Biochemist: The target is a CBS domain-containing protein from Nocardia, or possibly one domain of it: MTTARDLMRPGAQWISKEQTVTNAARIMAARGLDALVVADENDRMCGIITYRDIVLRCLAANLPPDRTTVGMLCHSGTPRWVDSKADAAEVVETMNTNRVDHLPVVEDRQLIGTIGERDLLPYLDDQQLGAFARAHVSVN

The starting minibinder is: SKPPRLLISMMSEPELRELYEEVQRKLNSGDVSPEERALLEKIASGLKEYMENGGDVDEEFIDKLDDYLDEYDDRFKNQ

Folding the sequences together gives this model.
């Protein structure tokens, strides 16, 4: 059975909620990351931030990225995560239920990686791949 | 320096119950030091009370339970 641990981008990639949006963007660019888990000063998870969040919730909202913290962009509510042993179907369901395209992967209460929709592509069946590809290229 | 951890407020009741059962299995194994046992007993008691109240406990209780879980991970789990 293919699990979230098998599919994830490995390695805990996180940023303090007190860091600026500019710093988050620089880390993402330097490390080739689409997302960073957000942590408080006690090393506890409080969210996840993506390129999409930076564009839509910082830049489009006319907030200065040099003076906006990552914590300011974390949405309200309890962030979701998936267990390292979750299978691909559980990951997809969690993303759909919570309306997110990236999730932290957790083992023994600790962050071990992140998983995004594109990490699931090799494990979608032909019908799922066709539907995803049509949605991806049907931009107008 | 260490990767972030979950808070108990991020866990659903089934997930909390699974954690509680894991703690109980360790306690029942007889394979834990007195020091580890004392901390696991505090965790088990806290999780049970949290679940019995449906999470309707004050912030100080939640913070202490998260502190116990973090302490356990720091002292007794492999780095």
């Amino acid at each position: 059975m293919t699990t979230a641990r098998d599919l994830m981008r490995p390695g805990a990639q996180w940023i303090s909620k007190e860091q600026t949006v500019t710093n988050a963007a620089r880390i993402m660019a330097a490390r080739g990351l689409d997302a960073l888990v957000v942590a408080d000063e006690n090393d506890r998870m409080c969210g996840i931030i993506t390129y999409r969040d930076i564009v839509l919730r910082c830049l489009a909202a006319n907030l200065p990225p040099d003076r906006t913290t990552v914590g300011m962009l974390c949405h309200s509510g309890t962030p979701r995560w998936v267990d390292s042993k979750a299978d691909a179907a559980e990951v997809v369901e969690t993303m759909n239920t919570n309306r997110v395209d990236h999730l932290p992967v957790v083992e023994d209460r600790q962050l071990i990686g992140t998983i995004g929709e594109r990490d699931l592509l090799p494990y979608l069946d032909d019908q799922q791949l066709g539907a995803f590809a049509r949605a991806h290229v049907s931009v107008n | 320096s260490k990767p972030p951890r979950l808070l108990i407020s991020m866990m659903s009741e089934p997930e909390l119950r699974e954690l509680y059962e894991e703690v109980q299995r360790k306690l029942n194994s007889g394979d834990v030091s007195p020091e580890e046992r004392a901390l696991l007993e505090k965790i088990a008691s806290g999780l049970k009370e949290y679940m019995e109240n449906g999470g309707d406990v004050d912030e100080e209780f939640i913070d202490k339970l998260d502190d116990y879980l973090d302490e356990y991970d720091d002292r007794f789990k492999n780095q």

Structural biologist: All structures and binding effects here are computed rather than measured, so they may be mistaken.

Biochemist: What happens with p.Glu18Lys and p.Asp63Glu, in the binder's first and third helices?

Structural biologist: Predicted binding is improved, making this the current lead. Position 18 has no steady contact before or after, and Glu63 only grazes target Arg44. The contacts explain little, though a longer acid near an arginine could help.

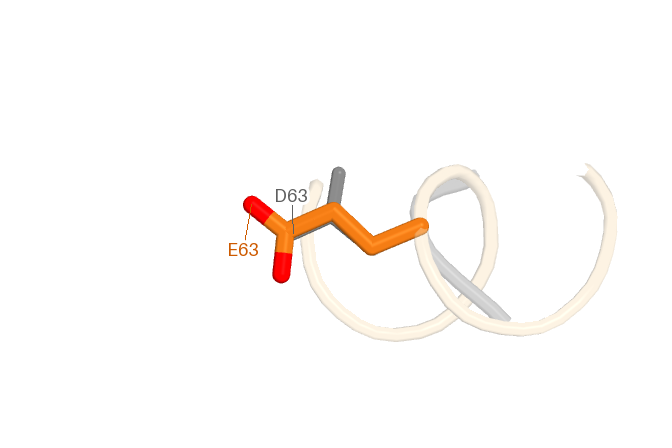
The p.Asp63Glu site, with no target residue near enough to draw; close-ups show old side chains gray, new ones orange and target residues blue. Dashes in these pictures mark polar contacts in a single prediction; some don't hold up in repeat predictions, and the text doesn't count them.

Biochemist: How about p.Lys2Arg with p.Arg5Ser, in the N-terminal loop?

Structural biologist: The modelled interaction gets weaker, so neither is kept. Position 2 stays peripheral. Ser5 preserves the backbone hydrogen bonds to target Asp43 and Met45, but loses arginine's packing against target Arg109 and Gln110. That packing may outweigh the repulsion between arginines.

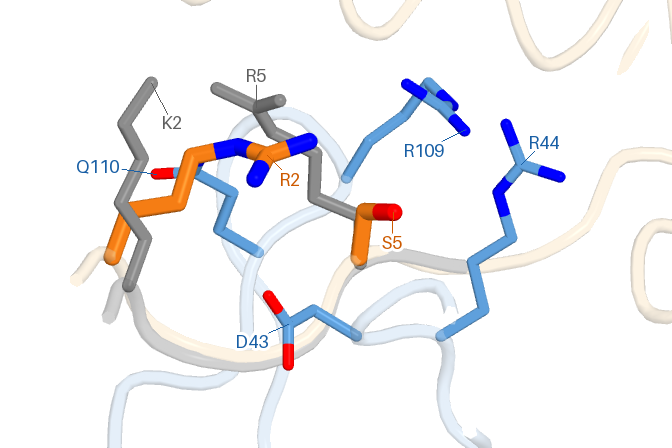
Replacements p.Arg5Ser and p.Lys2Arg with target Asp43, Arg44, Arg109 and Gln110.

Biochemist: And p.Ser12Asp in that loop, with p.Leu39Ala in the second helix?

Structural biologist: The pair is predicted to be neutral, and the current lead stands. Asp12 forms a salt bridge with target Arg80, where serine had no steady partner. Position 39 makes no lasting target contact either way.

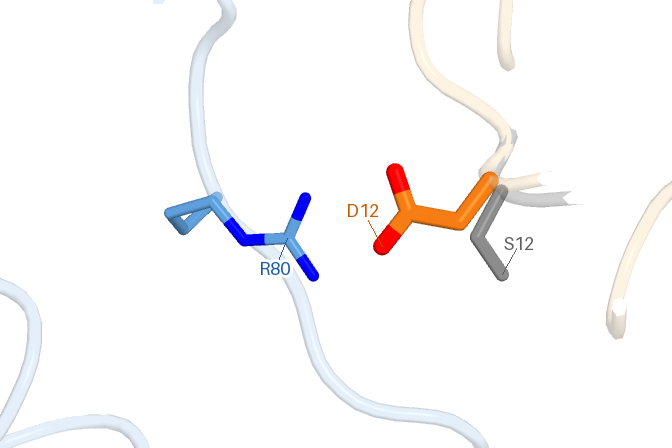
Replacement p.Ser12Asp beside target Arg80.

Biochemist: What do p.Leu7Pro in the loop and p.Leu19Gln in the first helix do?

Structural biologist: Predicted binding is greatly improved, and both enter the current lead. Leu7 rested against target Arg44; Pro7 also reaches target Met45, and binder Pro4 gains contact with that same arginine. Position 19 only brushes target Arg109 before and after. Proline may stiffen the loop in a shape that fits, but its contribution isn't isolated.

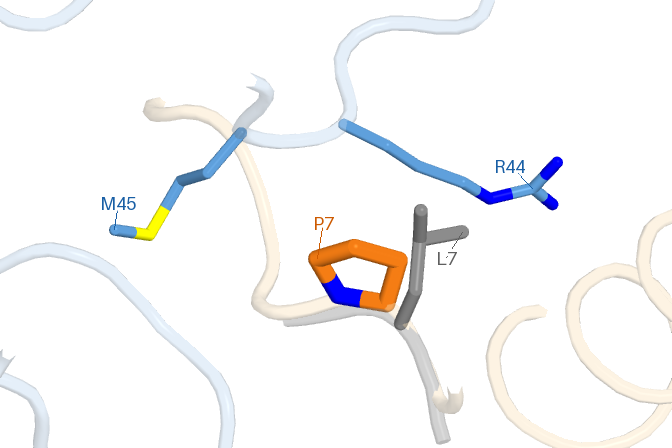
Replacement p.Leu7Pro with target Arg44 and Met45.

Biochemist: What about p.Lys2Tyr with p.Asp73Asn, in the third helix?

Structural biologist: They are predicted to be deleterious and are dropped. Tyr2 stays marginal, while uncharged Asn73 gives up aspartate's salt bridge to target Arg109. Binder Asp66 picks up a bridge to that arginine, apparently without compensating.

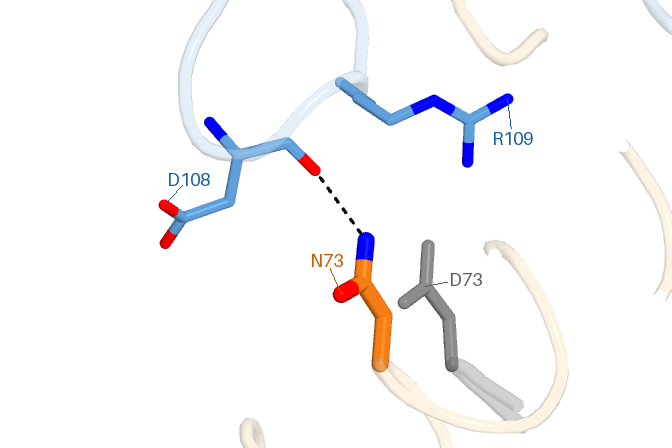
Replacement p.Asp73Asn near target Asp108 and Arg109.

Biochemist: Suppose the candidate adds only p.Ser12Asp?

Structural biologist: The modelled interaction gets stronger, and this becomes the current lead. Asp12 again pairs with target Arg80. Binder Lys18 now bridges to target Asp83, which also lies near binder Glu15, and binder Gln19 settles against target Arg109. Earlier, p.Leu39Ala may have masked the benefit, although the background differed too.

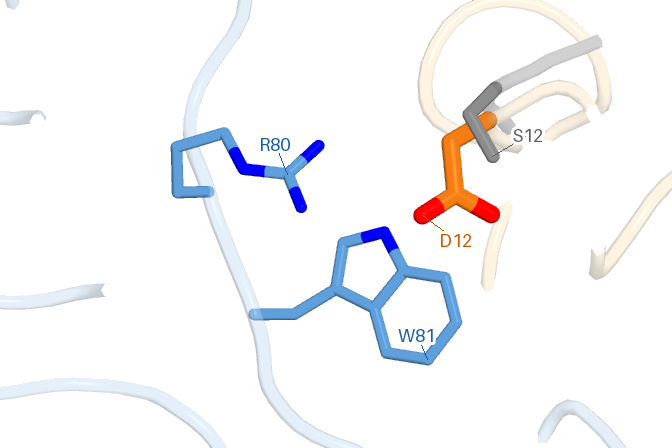
Replacement p.Ser12Asp with target Arg80 and Trp81.

Biochemist: How do two aromatics in the loop fare, p.Leu6Phe and p.Met10Trp?

Structural biologist: Predicted binding is sharply reduced, so both are discarded. Phe6 still touches target Met45, Trp81, Val106 and Arg109, but loses Leu6's backbone hydrogen bonds to Arg109. Trp10 extends methionine's reach to target Cys46 and Gly47, yet binder Pro4 loses its backbone bond to target Leu111. The extra bulk may displace the loop.

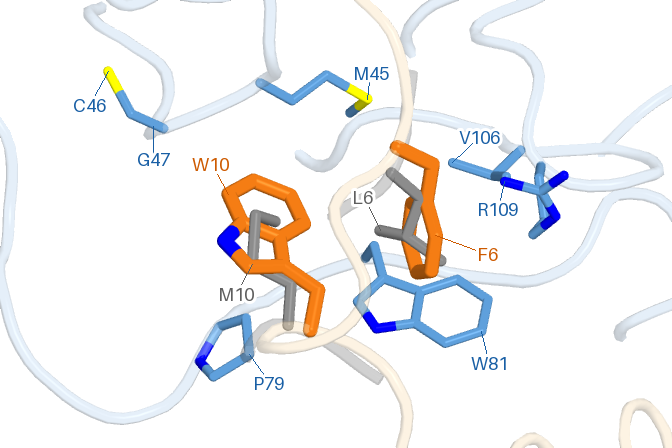
Replacements p.Met10Trp and p.Leu6Phe among target Met45, Pro79, Trp81, Val106 and Arg109.

Biochemist: And p.Leu6Phe alone?

Structural biologist: It is predicted to be deleterious, though less severely, and isn't retained. The same backbone bonds to target Arg109 and Leu111 disappear, despite a new hydrogen bond from binder Gln19 to Arg109. Leucine seems to fill this hydrophobic site while letting the backbones pair. The comparison suggests Trp10 added its own cost.

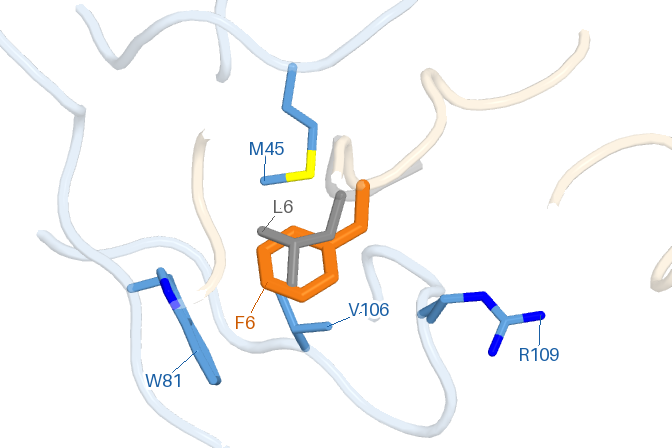
Replacement p.Leu6Phe with target Met45, Trp81, Val106 and Arg109.

Biochemist: In the third helix, what comes of p.Asp66Glu with p.Leu69Phe?

Structural biologist: The modelled interaction weakens, and the current lead stays. Glu66 still lies against target Arg44 but loses Asp66's backbone hydrogen bond with it, while binder Glu63 gains a salt bridge there. Phe69 leans on target Arg109 as leucine did, finding no new partner.

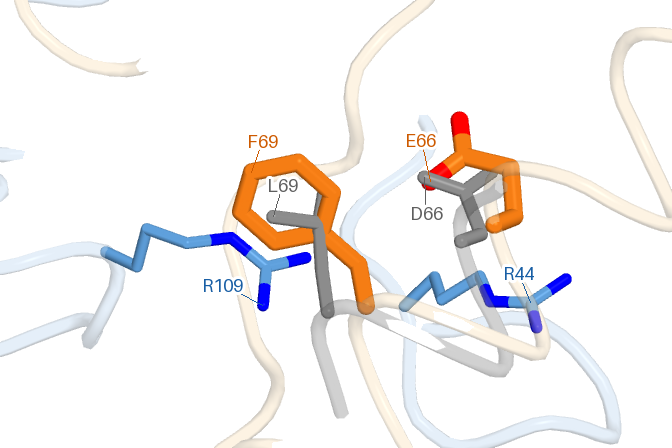
Replacements p.Asp66Glu and p.Leu69Phe with target Arg44 and Arg109.

Biochemist: Back in the loop, what of p.Pro4Ser with p.Met10Leu?

Structural biologist: Predicted binding is much reduced, so neither carries forward. Pro4 nestled among target Trp14, Ala39, Arg44, Met45 and Leu111. Ser4 adds a hydrogen bond to the Met45 backbone but packs only against Leu111. Leu10 trades methionine's side-chain contact with target Trp81 for Thr78. Lost hydrophobic burial is plausible at either position.

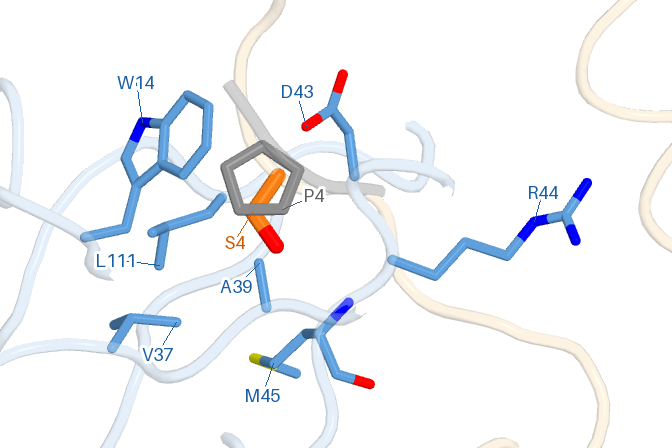
Replacement p.Pro4Ser amid target Trp14, Ala39, Met45 and Leu111.

Biochemist: What if p.Leu69Phe accompanies p.Glu15Gly, in the first helix?

Structural biologist: The modelled interaction gets far weaker, and the pair is dropped. Phe69 still meets target Arg109, but Gly15 loses glutamate's contact with target Trp81. The binder's bridges from Asp12 to target Arg80 and Lys18 to target Asp83 vanish too. Glycine may loosen the helix, though phenylalanine could share the blame.

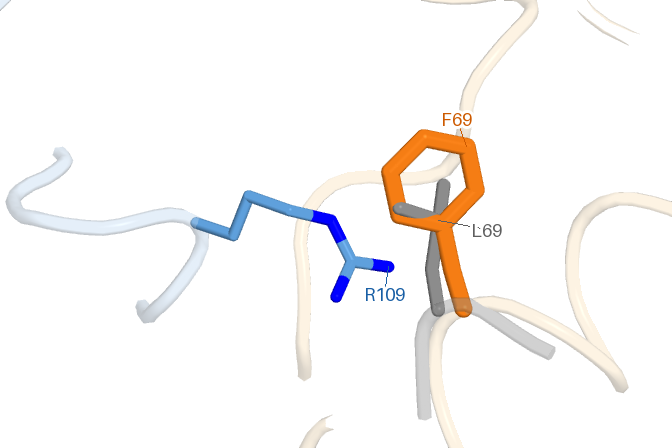
Replacement p.Leu69Phe beside target Arg109.

Biochemist: How about p.Pro4Val with p.Asn78Ser, near the C-terminus?

Structural biologist: Predicted binding is essentially unchanged, so the current lead remains. Val4 keeps proline's hydrophobic partners and the backbone bond to target Leu111, losing target Arg44. Binder Lys2 gains a bridge to target Asp43, and position 78 has no steady contact in either form.

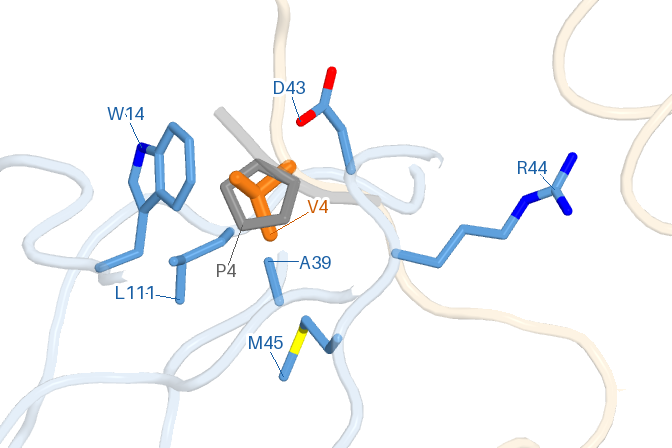
Replacement p.Pro4Val with target Trp14, Ala39, Asp43, Met45 and Leu111.

Biochemist: And p.Pro4Val by itself?

Structural biologist: It is predicted to be neutral and isn't adopted. Valine covers the same hydrophobic patch, while binder Pro3 shifts from target Ala12 and Trp14 to Gln110. A compact nonpolar side chain seems sufficient at position 4.

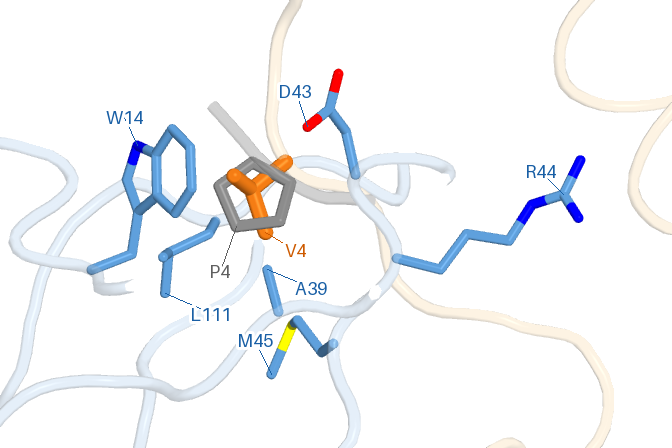
Replacement p.Pro4Val among target Trp14, Ala39, Arg44, Met45 and Leu111.

Biochemist: What does p.Asp66Glu do alone?

Structural biologist: Predicted binding is reduced, so Asp66 stays. Glu66 gains a salt bridge to target Arg109, and binder Glu63 one to target Arg44, but the backbone hydrogen bond with Arg44 is lost again. The shorter acid may simply fit better; extra bridges don't guarantee a gain.

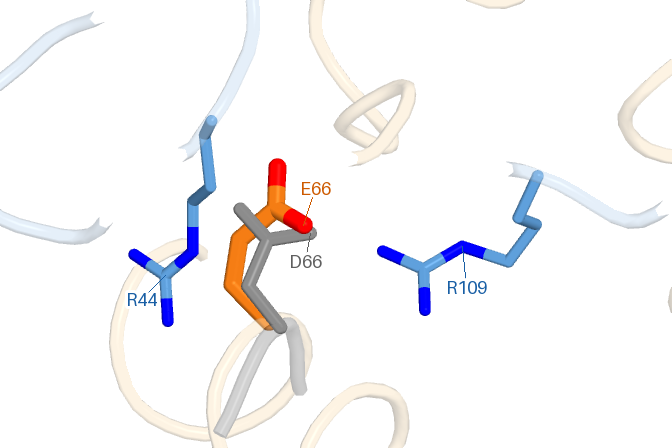
Replacement p.Asp66Glu with target Arg44 and Arg109.

Biochemist: What follows from p.Asp12Met with p.Leu69Arg?

Structural biologist: The combination is predicted to be deleterious and is set aside. Met12 cannot bridge to target Arg80, although binder Glu15 takes over, and binder Lys18 loses target Asp83. Arg69 gains a backbone hydrogen bond with target Arg109 but brings like charges together. Either replacement could be responsible.

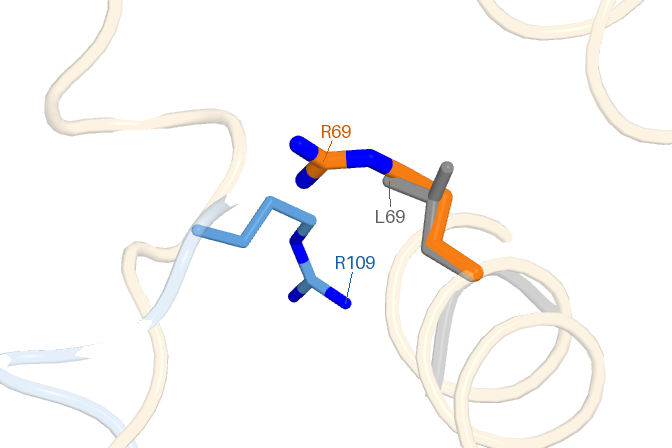
Replacement p.Leu69Arg beside target Arg109.

Biochemist: And p.Met11Leu in the loop, with p.Asp66Asn?

Structural biologist: The modelled interaction gets weaker, leaving the current lead in place. Leu11 loses methionine's contact with target Arg109, and binder Met10 no longer packs against target Trp81. Asn66 keeps aspartate's contacts with target Arg44 but lacks its charge, so that hydrogen bond alone may not suffice.

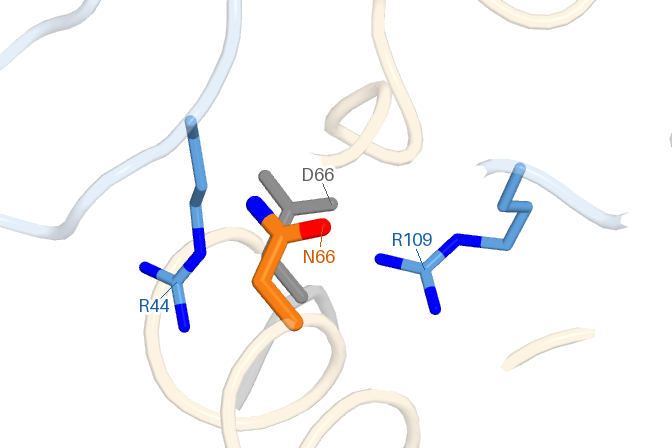
Replacement p.Asp66Asn with target Arg44 and Arg109.

Biochemist: Which design comes out best overall?

Structural biologist: The one carrying p.Leu7Pro, p.Ser12Asp, p.Glu18Lys, p.Leu19Gln and p.Asp63Glu, whose predicted binding is greatly improved over the start: SKPPRLPISMMDEPELRKQYEEVQRKLNSGDVSPEERALLEKIASGLKEYMENGGDVDEEFIEKLDDYLDEYDDRFKNQ

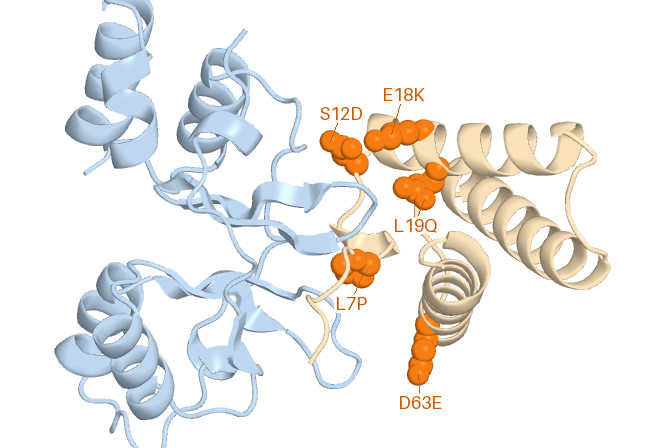
The final complex, with the target pale blue, the binder pale orange and side chains that differ from the start as orange spheres.

Biochemist: What does this target want from a binder?

Structural biologist: The predictions favor a loop whose positions 4 to 6 hydrogen-bond to the backbone of target Asp43, Met45, Arg109 and Leu111. They favor proline or valine at binder position 4, against target Trp14, and leucine at 6, beside target Trp81 and Val106. Binder Arg5, Pro7, Met10, Met11 and Glu15 look worth keeping, though that evidence comes from paired replacements.

Around this core, the models favor acids facing the target's arginines: binder Asp12 for Arg80, Asp66, Asp67 and Asp70 for Arg44, and Asp70 and Asp73 for Arg109. Binder Lys18 complements target Asp83. They argue against phenylalanine at 6 and glutamate at 66, and less directly against tryptophan at 10, serine at 4, glycine at 15, arginine at 69 and neutralizing those acids.